Reading a designed binder on the flagellar chaperone FliS

The target is FliS, a flagellar secretion chaperone from Pseudomonadota, known for holding flagellin subunits before export.
Target sequence: MTGYQSYQGNQIEGAGPLGLILLTYDALYKSLGRAKLSIENSDYYSEAEHTGRALEAVIELTTSLNMDAGGEVARNLANLYSYMTTRLTENMCQQSTDGIDEVMQLVATLREGWESLNQNQQKKSVSQPSQPRSHSQLQTASLAYAA
The starting design is a minibinder of 65 residues.
Starting binder: MSLSFLGGMTPEEAAEELKKILKAFAGMGSEERYSILNLKNFPHMKKRFKERFLPDDDKEKKKKK

In silico complex, binder last:
């Protein structure tokens, strides 16, 4: 009777397909930020670990595509995910944050696109003409700078 | 990046792919957004997400160095 301790499992179980995509993008972005910090600290063991998690997330996003029915959009997404994988792998050989920064921007922009799709009838934001002014997610994101 | 086709896409081509994706997203209706997703794979994706992106227990290995 402990199968559902209701931690993150309940939140993930309740996520629809778009919700899970957004969660995966969040995990990807977080892993990239951690890899970047690792490079800045010359901690290449941690960089490799966090980059590996980022690559796992990209693989999940790639396999989430319907290449049969998804048409050109699915193909464009697959191409971009492949680019991310290549760029991240090359970056690990360079001990630089440049490749991570580039991919993080792509990820953030793509996430906004997915979020807009979800927003069409997404629960909270849709229930009122959402304006994220008072509840800025930027506050949480800014701890990537701060310590 | 001097070599624009070294095993794949250049940054400029990636930016173009991104623009195409965003334009397509803007034109999608409610049901089209699911046509680009492999819904049969979602239970497996959920399971793997829970296994690999755990909230707190990502350090079960404990052996960093």
């Amino acid at each position: 009777m402990t199968g559902y301790q209701s931690y993150q499992g309940n939140q993930i179980e309740g996520a629809g397909p778009l919700g899970l995509i957004l969660l995966t993008y969040d995990a990807l972005y977080k892993s990239l930020g951690r890899a970047k910090l690792s490079i800045e600290n010359s901690d290449y063991y941690s960089e490799a670990e966090h980059t590996g998690r980022a690559l796992e997330a990209v693989i999940e996003l790639t396999t989430s595509l319907n290449m049969d029915a998804g048409g050109e959009v699915a193909r464009n997404l697959a191409n971009l995910y492949s680019y991310m994988t290549t760029r991240l792998t090359e970056n690990m050989c360079q001990q630089s944050t440049d490749g991570i920064d580039e991919v993080m921007q792509l990820v953030a922009t793509l996430r906004e696109g997915w979020e807009s799709l979800n927003q069409n009838q997404q629960k909270k934001s849709v229930s009122q003409p959402s304006q994220p002014r008072s509840h800025s997610q930027l506050q949480t994101a800014s701890l990537a700078y701060a310590a | 990046m001097s070599l624009s086709f070294l095993g794949g896409m250049t940054p400029e081509e990636a930016a173009e792919e991104l623009k195409k994706i965003l334009k397509a997203f803007a034109g999608m209706g409610s049901e089209e957004r699911y046509s680009i997703l492999n819904l049969k794979n979602f239970p497996h994706m959920k399971k793997r997400f829970k296994e690999r992106f755990l909230p707190d227990d990502d350090k079960e290995k404990k052996k960093k160095k």

How does this binder sit? Its first helix lies along the target's Asn76, Leu77, Leu80 and Leu110, with Ile21 and Leu18 facing them and Phe25 reaching the target's Trp114 and Leu117. A loop places Leu37 against the target's Pro17, Ile21 and Trp114. The third helix sets Phe42, Phe49 and Phe53 on a greasy strip from the target's Pro17 to Ala27, while Lys46, Arg48, Lys50 and Arg52 face its acidic Glu13 and Glu60. Structures and outcomes alike are computed, not measured: each replacement is judged by how favorably a structure-prediction model rates the interface.

Problem: In the starting design, our first baseline, Ile21 touches the target's Asn76, Leu77, Leu80 and Leu110. Arg48 pairs its charge with the target's Glu60, and Phe49 covers the target's Ile12, Leu20, Leu23 and Thr24. How does I21M/R48L/F49S change affinity for the target?
Solution: The prediction is that it lowers it, so the baseline stays. Met21 now reaches only the target's Val73, Leu48 still touches Glu60 but without a charge pair, and Ser49 keeps only Ile12. Serine is probably too small and polar for that greasy spot, though the whole pose shifts and the three effects cannot be separated.

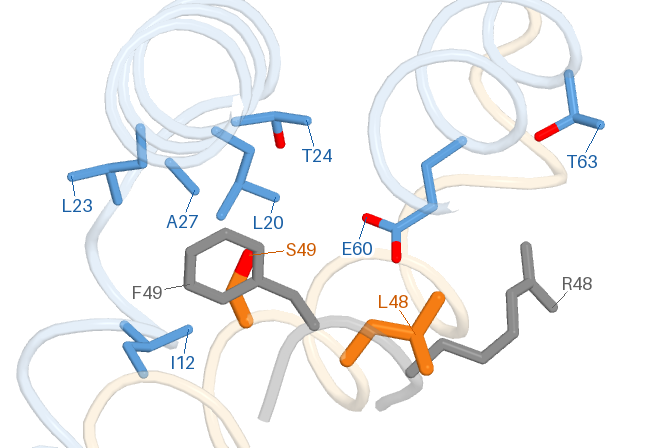
Close-up of F49S and R48L, old side chains gray and new ones orange, with the target's Ile12, Leu20, Leu23 and Glu60 among the residues in blue. The close-ups each come from a single predicted structure, whose polar contacts are dashed; the text follows the consensus of the predictions, so the two can differ.

Problem: Ile21 and Phe49 are replaced again, now alongside Arg33, which packs on the target's Leu18 and Leu117 and hydrogen-bonds to the backbone of Leu117. Would I21Q/R33K/F49A disrupt binding to the target?
Solution: Yes, the model expects weaker binding, and the baseline stays. Gln21 touches only the target's Val73, Ala49 only Ile12, and Lys33 packs on Leu117 and Gln121 without the hydrogen bond. The pose shifts here too. Alanine is greasy but small, so lost bulk at 49 is a plausible part of the trouble.

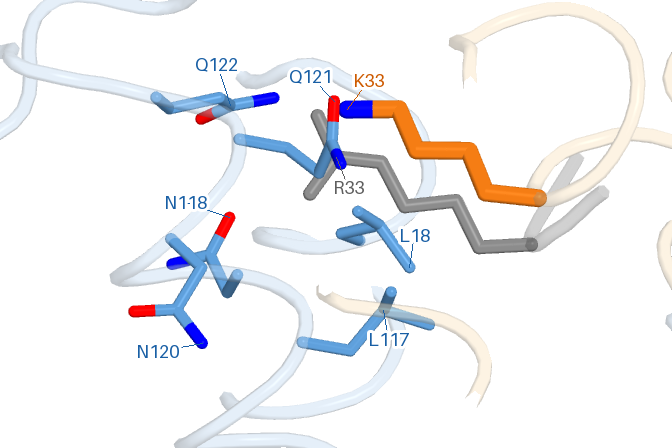
Close-up of R33K, with the target's Leu18, Leu117 and Gln121 among the residues drawn.

Problem: Tyr34 packs on the target's Pro17 and Leu18, Phe42 on Pro17 and Leu20, and Phe49 on its four greasy-strip neighbors. What happens to predicted binding if we go with Y34E/F42M/F49Y?
Solution: Nothing much; it's roughly unchanged, and the baseline stays. Glu34 has no steady contact, Met42 keeps Pro17 but trades Leu20 for the target's Ser64, and Tyr49 holds all four of the old contacts. Tyrosine keeps the large aromatic ring, which may be why this mutant tolerates the change at 49.

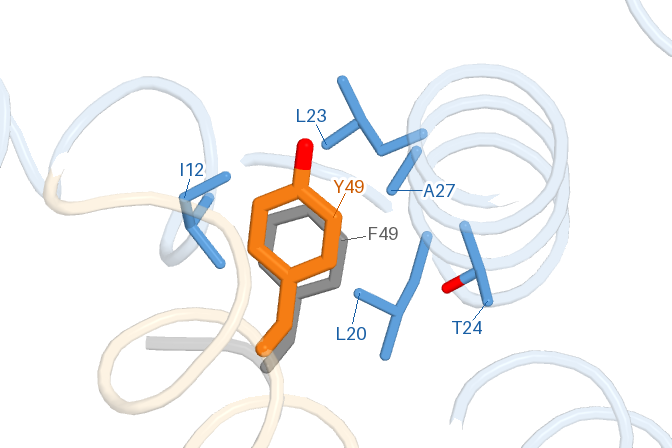
Close-up of F49Y, with the target's Ile12, Leu20, Leu23 and Thr24 among the residues drawn.

Problem: Asn38 pairs backbone to backbone with the target's Ser64 and packs on Asn66. Phe42 covers Pro17 and Leu20, and Arg48 pairs with Glu60. How does N38T/F42Y/R48Y change affinity for the target?
Solution: It probably lowers it, and the baseline stays. Yet contacts are gained: Thr38 keeps its backbone pairing and touches more, and Tyr42 adds a hydrogen bond to the backbone of the target's Ala15. What disappears is charge pairing with Glu60, from both Arg48 and its neighbor Arg52, and that is the likelier cost.

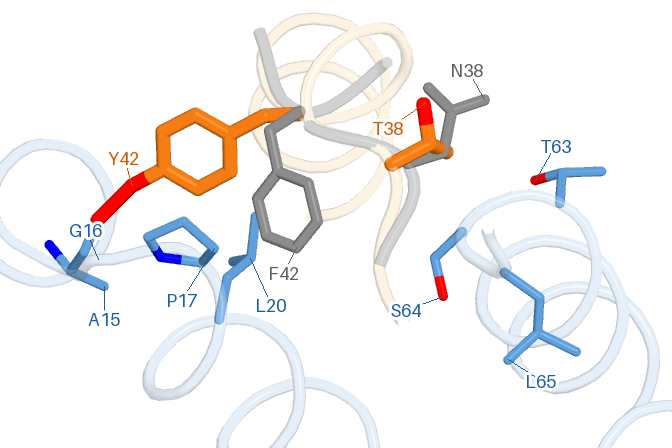
Close-up of F42Y and N38T, with the target's Ala15, Pro17, Leu20 and Ser64 among the residues drawn.

Problem: Ala14 touches the target's Tyr83. Lys46 packs on Ile12 and Glu13 and hydrogen-bonds to the backbone of Glu13 and Ala15, while Phe53 packs on Ala27, Glu56 and Ala57. Would A14N/K46H/F53T disrupt binding to the target?
Solution: Yes, binding is predicted to suffer, and the baseline stays. Asn14 keeps Tyr83 and adds Leu80, and His46 still hydrogen-bonds, now to the backbone of Ile12. Thr53 touches nothing steadily. The lost aromatic surface at 53 is the clearest deficit, though not a proven cause.

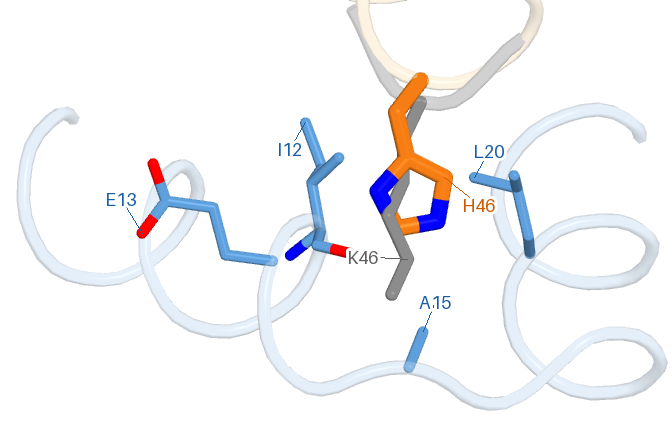
Close-up of K46H, with the target's Ile12, Glu13, Ala15 and Leu20 drawn.

Problem: Leu18 packs on the target's Leu80, Thr109 and Leu110, Lys46 does its work beside Glu13, and Asp58 has no steady contact. What happens to binding if we go with L18Y/K46L/D58N?
Solution: Binding gets weaker, by the model's estimate, and the baseline stays. Tyr18 keeps only Thr109. Leu46 packs on Ile12, Glu13 and Leu20, but its side chain cannot hydrogen-bond or carry charge, a likely drawback next to an acidic residue. Asn58 still touches nothing.

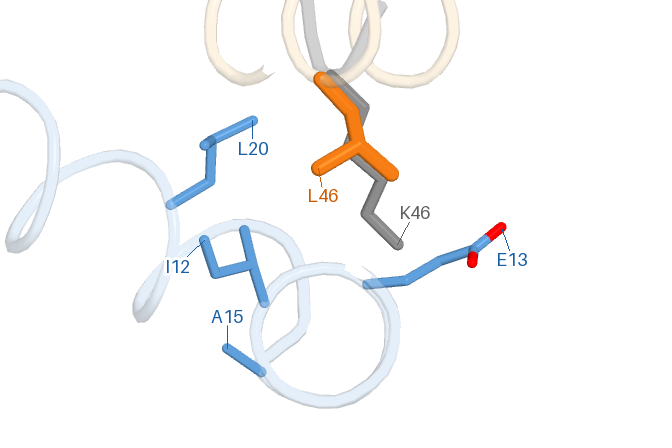
Close-up of K46L, with the target's Ile12, Glu13, Ala15 and Leu20 drawn.

Problem: Met9 packs on the target's Asn79 and Tyr83, Leu18 sits as before, and Pro55 touches Gln8. How does M9F/L18W/P55D change affinity for the target?
Solution: It probably lowers it, and by a large margin; the baseline stays. Phe9 loses Tyr83 and Asp55 loses Gln8. Trp18 gives up Leu80 but gains Leu77, Gly113 and a hydrogen bond to the backbone of Thr109, so its own contacts don't explain the drop. Its bulk may crowd the helix, since nearby Ala14 and Lys20 lose their contacts.

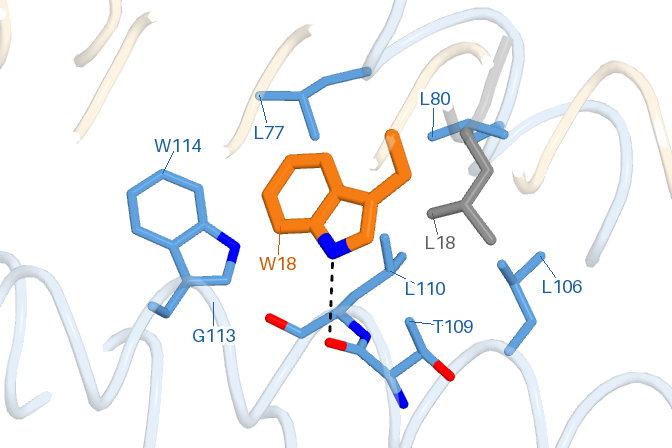
Close-up of L18W, with the target's Leu77, Leu80, Thr109 and Leu110 among the residues drawn.

Problem: Ala24 packs on the target's Val73, Leu37 on Pro17, Ile21 and Trp114, and Pro55 on Gln8. Would A24N/L37G/P55T disrupt binding to the target?
Solution: Yes, the predicted loss is large, and the baseline stays. Asn24 and Thr55 have no steady contact, Gly37 only grazes its old neighbors, and the pose shifts. Glycine has no side chain to fill the space leucine held, which probably contributes.

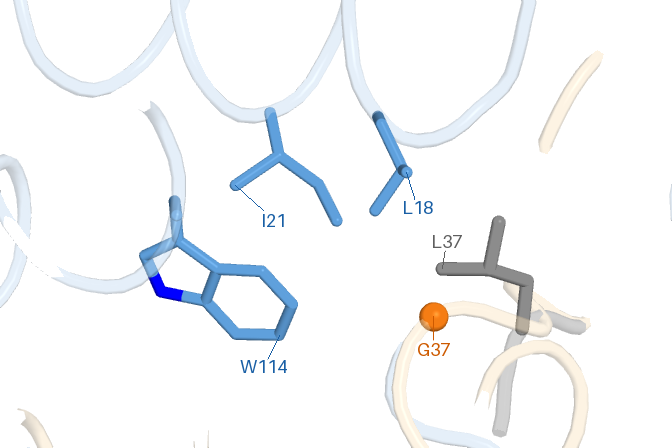
Close-up of L37G, the old binder laid onto the new pose, with the target's Leu18, Ile21 and Trp114 drawn.

Problem: Arg33 packs and hydrogen-bonds at Leu117, Lys50 packs on Ile12 and pairs with Glu13, and Lys64 merely comes near the target's Tyr45 and Glu49. What happens to binding if we go with R33F/K50F/K64W?
Solution: Roughly nothing, the model suggests, and the baseline stays. Phe33 packs on Leu18, Trp114 and Leu117, Phe50 keeps Ile12 without the charge pair, and Trp64 touches nothing steadily. Greasy packing by Phe33 may make up for the lost hydrogen bond.

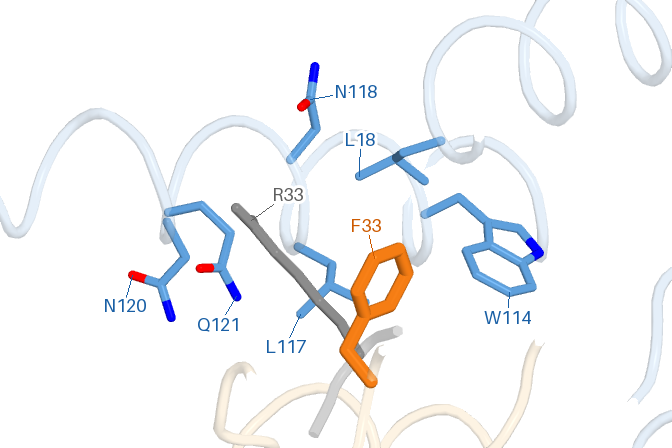
Close-up of R33F, with the target's Leu18, Trp114 and Leu117 among the residues drawn.

Problem: Leu18 and Lys46 come up again, with Asn41, whose side chain hydrogen-bonds to the backbone of the target's Thr63. How does L18I/N41I/K46G change affinity for the target?
Solution: It probably lowers it, and heavily; the baseline stays. Ile18 keeps only Leu80, Ile41 swaps its hydrogen bond for packing on Ser64, and Gly46 barely nears Leu20. Removing the whole lysine side chain beside Glu13 is a likely contributor, but the three are not separated.

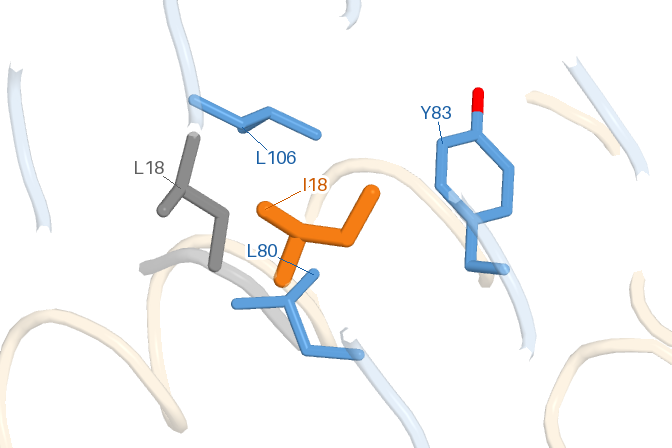
Close-up of L18I, the old binder laid onto the new pose, with the target's Leu80, Tyr83 and Leu106 drawn.

Problem: Met1 and Leu3 have no steady contact, while Met45 packs on the target's Leu20, Thr24, Glu60 and Ser64. Would M1Q/L3F/M45R disrupt binding to the target?
Solution: No, it is predicted to enhance binding, and all three replacements pass into the new baseline. Arg45 packs on Leu20, Thr63 and Ser64, and Phe53 now also touches Glu60. A charged, polar side chain plausibly suits this polar edge better than methionine, though the credit belongs to the set.

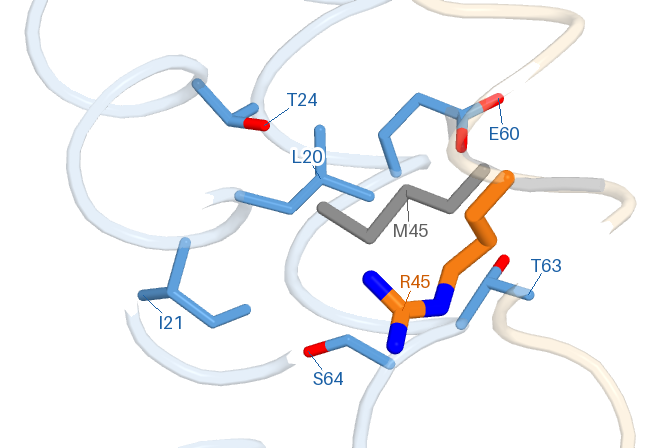
Close-up of M45R, with the target's Leu20, Glu60, Thr63 and Ser64 among the residues drawn.

Problem: In this baseline Ser4 touches nothing, Glu17 packs on the target's Asn76, and Phe25 covers Val73, Leu77, Gly113, Trp114 and Leu117. What happens to binding if we go with S4D/E17V/F25L?
Solution: It is expected to stay about the same, so the baseline stays too. Val17 still packs on Asn76, Asp4 touches nothing, and Leu25 keeps only Trp114 and Leu117. Leucine is still greasy, which may be enough at this spot.

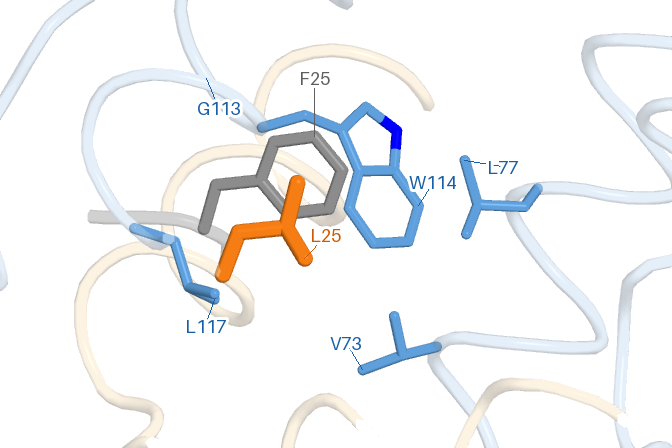
Close-up of F25L, with the target's Val73, Leu77, Trp114 and Leu117 among the residues drawn.

Problem: Arg33 now packs on the target's Leu18, Leu117 and Gln121 and hydrogen-bonds to the backbone of Leu117. Asn41 holds the backbone of Thr63, and His44 touches nothing. How does R33A/N41E/H44E change affinity for the target?
Solution: It probably leaves it unchanged, and the baseline stays. Ala33 keeps only Leu117, and neither glutamate makes steady contact. Meanwhile Arg45 gains a charge pair with Glu60 and hydrogen bonds to Thr63, which may offset the losses.

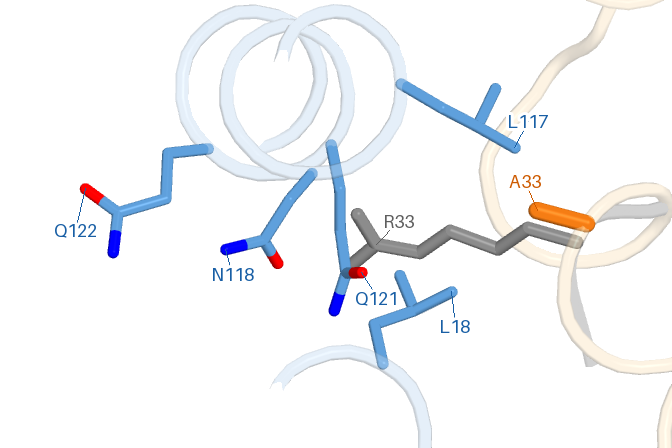
Close-up of R33A, with the target's Leu18, Leu117 and Gln121 among the residues drawn.

Problem: Arg45 packs on the target's Leu20, Thr63 and Ser64, Arg48 pairs with Glu60, and Phe53 covers Ala27, Glu56, Ala57 and Glu60. Would R45N/R48K/F53D disrupt binding to the target?
Solution: Yes, binding is predicted to weaken, and the baseline stays. Asn45 hydrogen-bonds to Thr63 and Ser64, but Lys48 hardly reaches Glu60 and Asp53 has no steady contact. A small, negative aspartate is a poor stand-in for phenylalanine beside two glutamates, which likely adds to the loss.

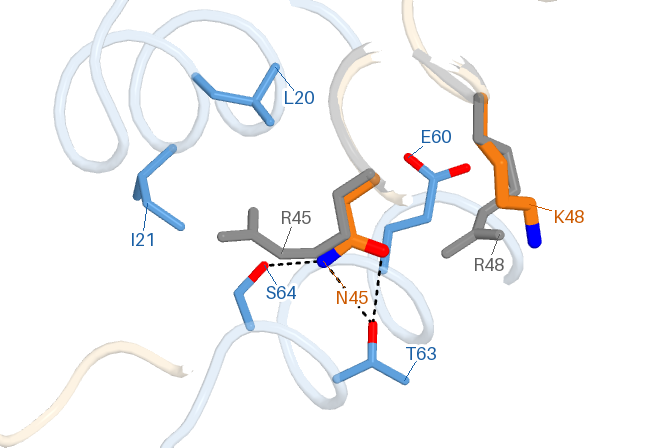
Close-up of R45N and R48K, with the target's Leu20, Glu60, Thr63 and Ser64 among the residues drawn.

Problem: Glu17 packs on the target's Asn76, and Ser30 comes only near Gln121. Ile36 pairs backbone to backbone with Asn66 and packs on Gly70, Val73 and Trp114. What happens to binding if we go with E17V/S30Y/I36V?
Solution: It improves, according to the model, and all three replacements join the baseline. Val17 keeps Asn76, Tyr30 only nears Asn120, and Val36 keeps everything but Gly70. These contacts do not explain the gain, and E17V also appears in an earlier mutant that comes out even.

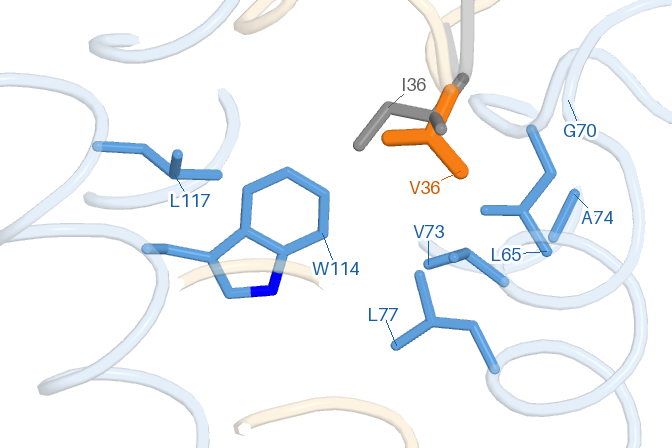
Close-up of I36V, with the target's Gly70, Val73 and Trp114 among the residues drawn.

Problem: Leu18 packs on the target's Leu80, Thr109 and Leu110, Asp58 now pairs its charge with Arg34, and Lys61 touches nothing. How does L18W/D58I/K61L change affinity for the target?
Solution: It probably lowers it, and the baseline stays. Trp18 keeps every old contact and adds Leu106, while Ile58 and Leu61 touch nothing steadily. Isoleucine cannot pair with Arg34, so the missing charge is one likely cost.

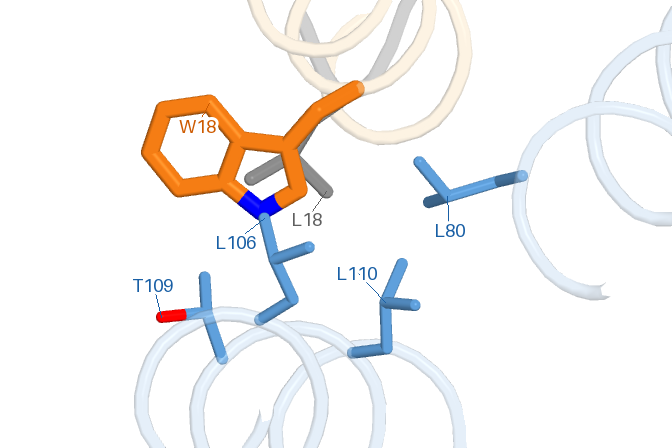
Close-up of L18W, with the target's Leu80, Leu106, Thr109 and Leu110 drawn.

The best design overall is therefore the last baseline, the start plus M1Q/L3F/E17V/S30Y/I36V/M45R, predicted to bind better than the start.
Final binder: QSFSFLGGMTPEEAAEVLKKILKAFAGMGYEERYSVLNLKNFPHRKKRFKERFLPDDDKEKKKKK

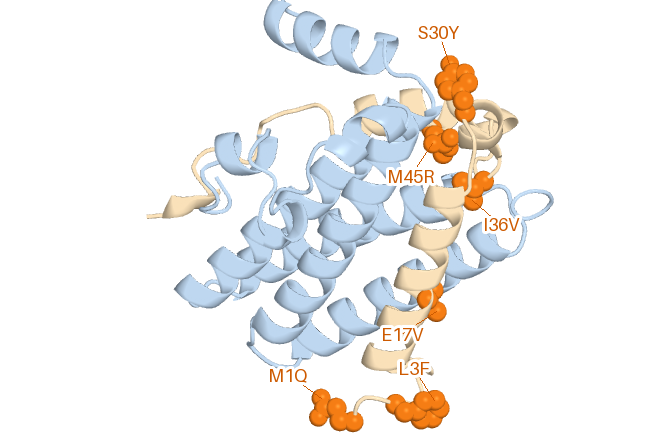
The whole final complex, target pale blue and binder pale orange, with the side chains that differ from the start as orange spheres.

So what does this target want from a binder? Along its greasy strip, the predictions favor a large aromatic at 49, where tyrosine is tolerated but serine and alanine appear only in weaker mutants, and phenylalanine at 53, where threonine and aspartate lose contact. Beside the acidic residues they favor lysine at 46 and arginine at 48; every mutant that changes either one is weaker. Arginine at 45 looks helpful near Thr63, Ser64 and Glu60. On the first helix, leucine at 18 is the safe choice, since tyrosine, tryptophan and isoleucine all sit in losing sets, and greasy Ile21 is best kept. Leu37 is worth keeping in the loop. Positions 33 and 25 look more forgiving. What to avoid, then, is small or polar side chains on the greasy strip, lost positive charge near Glu13 and Glu60, and extra bulk at 18 just because it adds contacts. Since replacements always come in threes, each of these lessons is a lean, not a proof.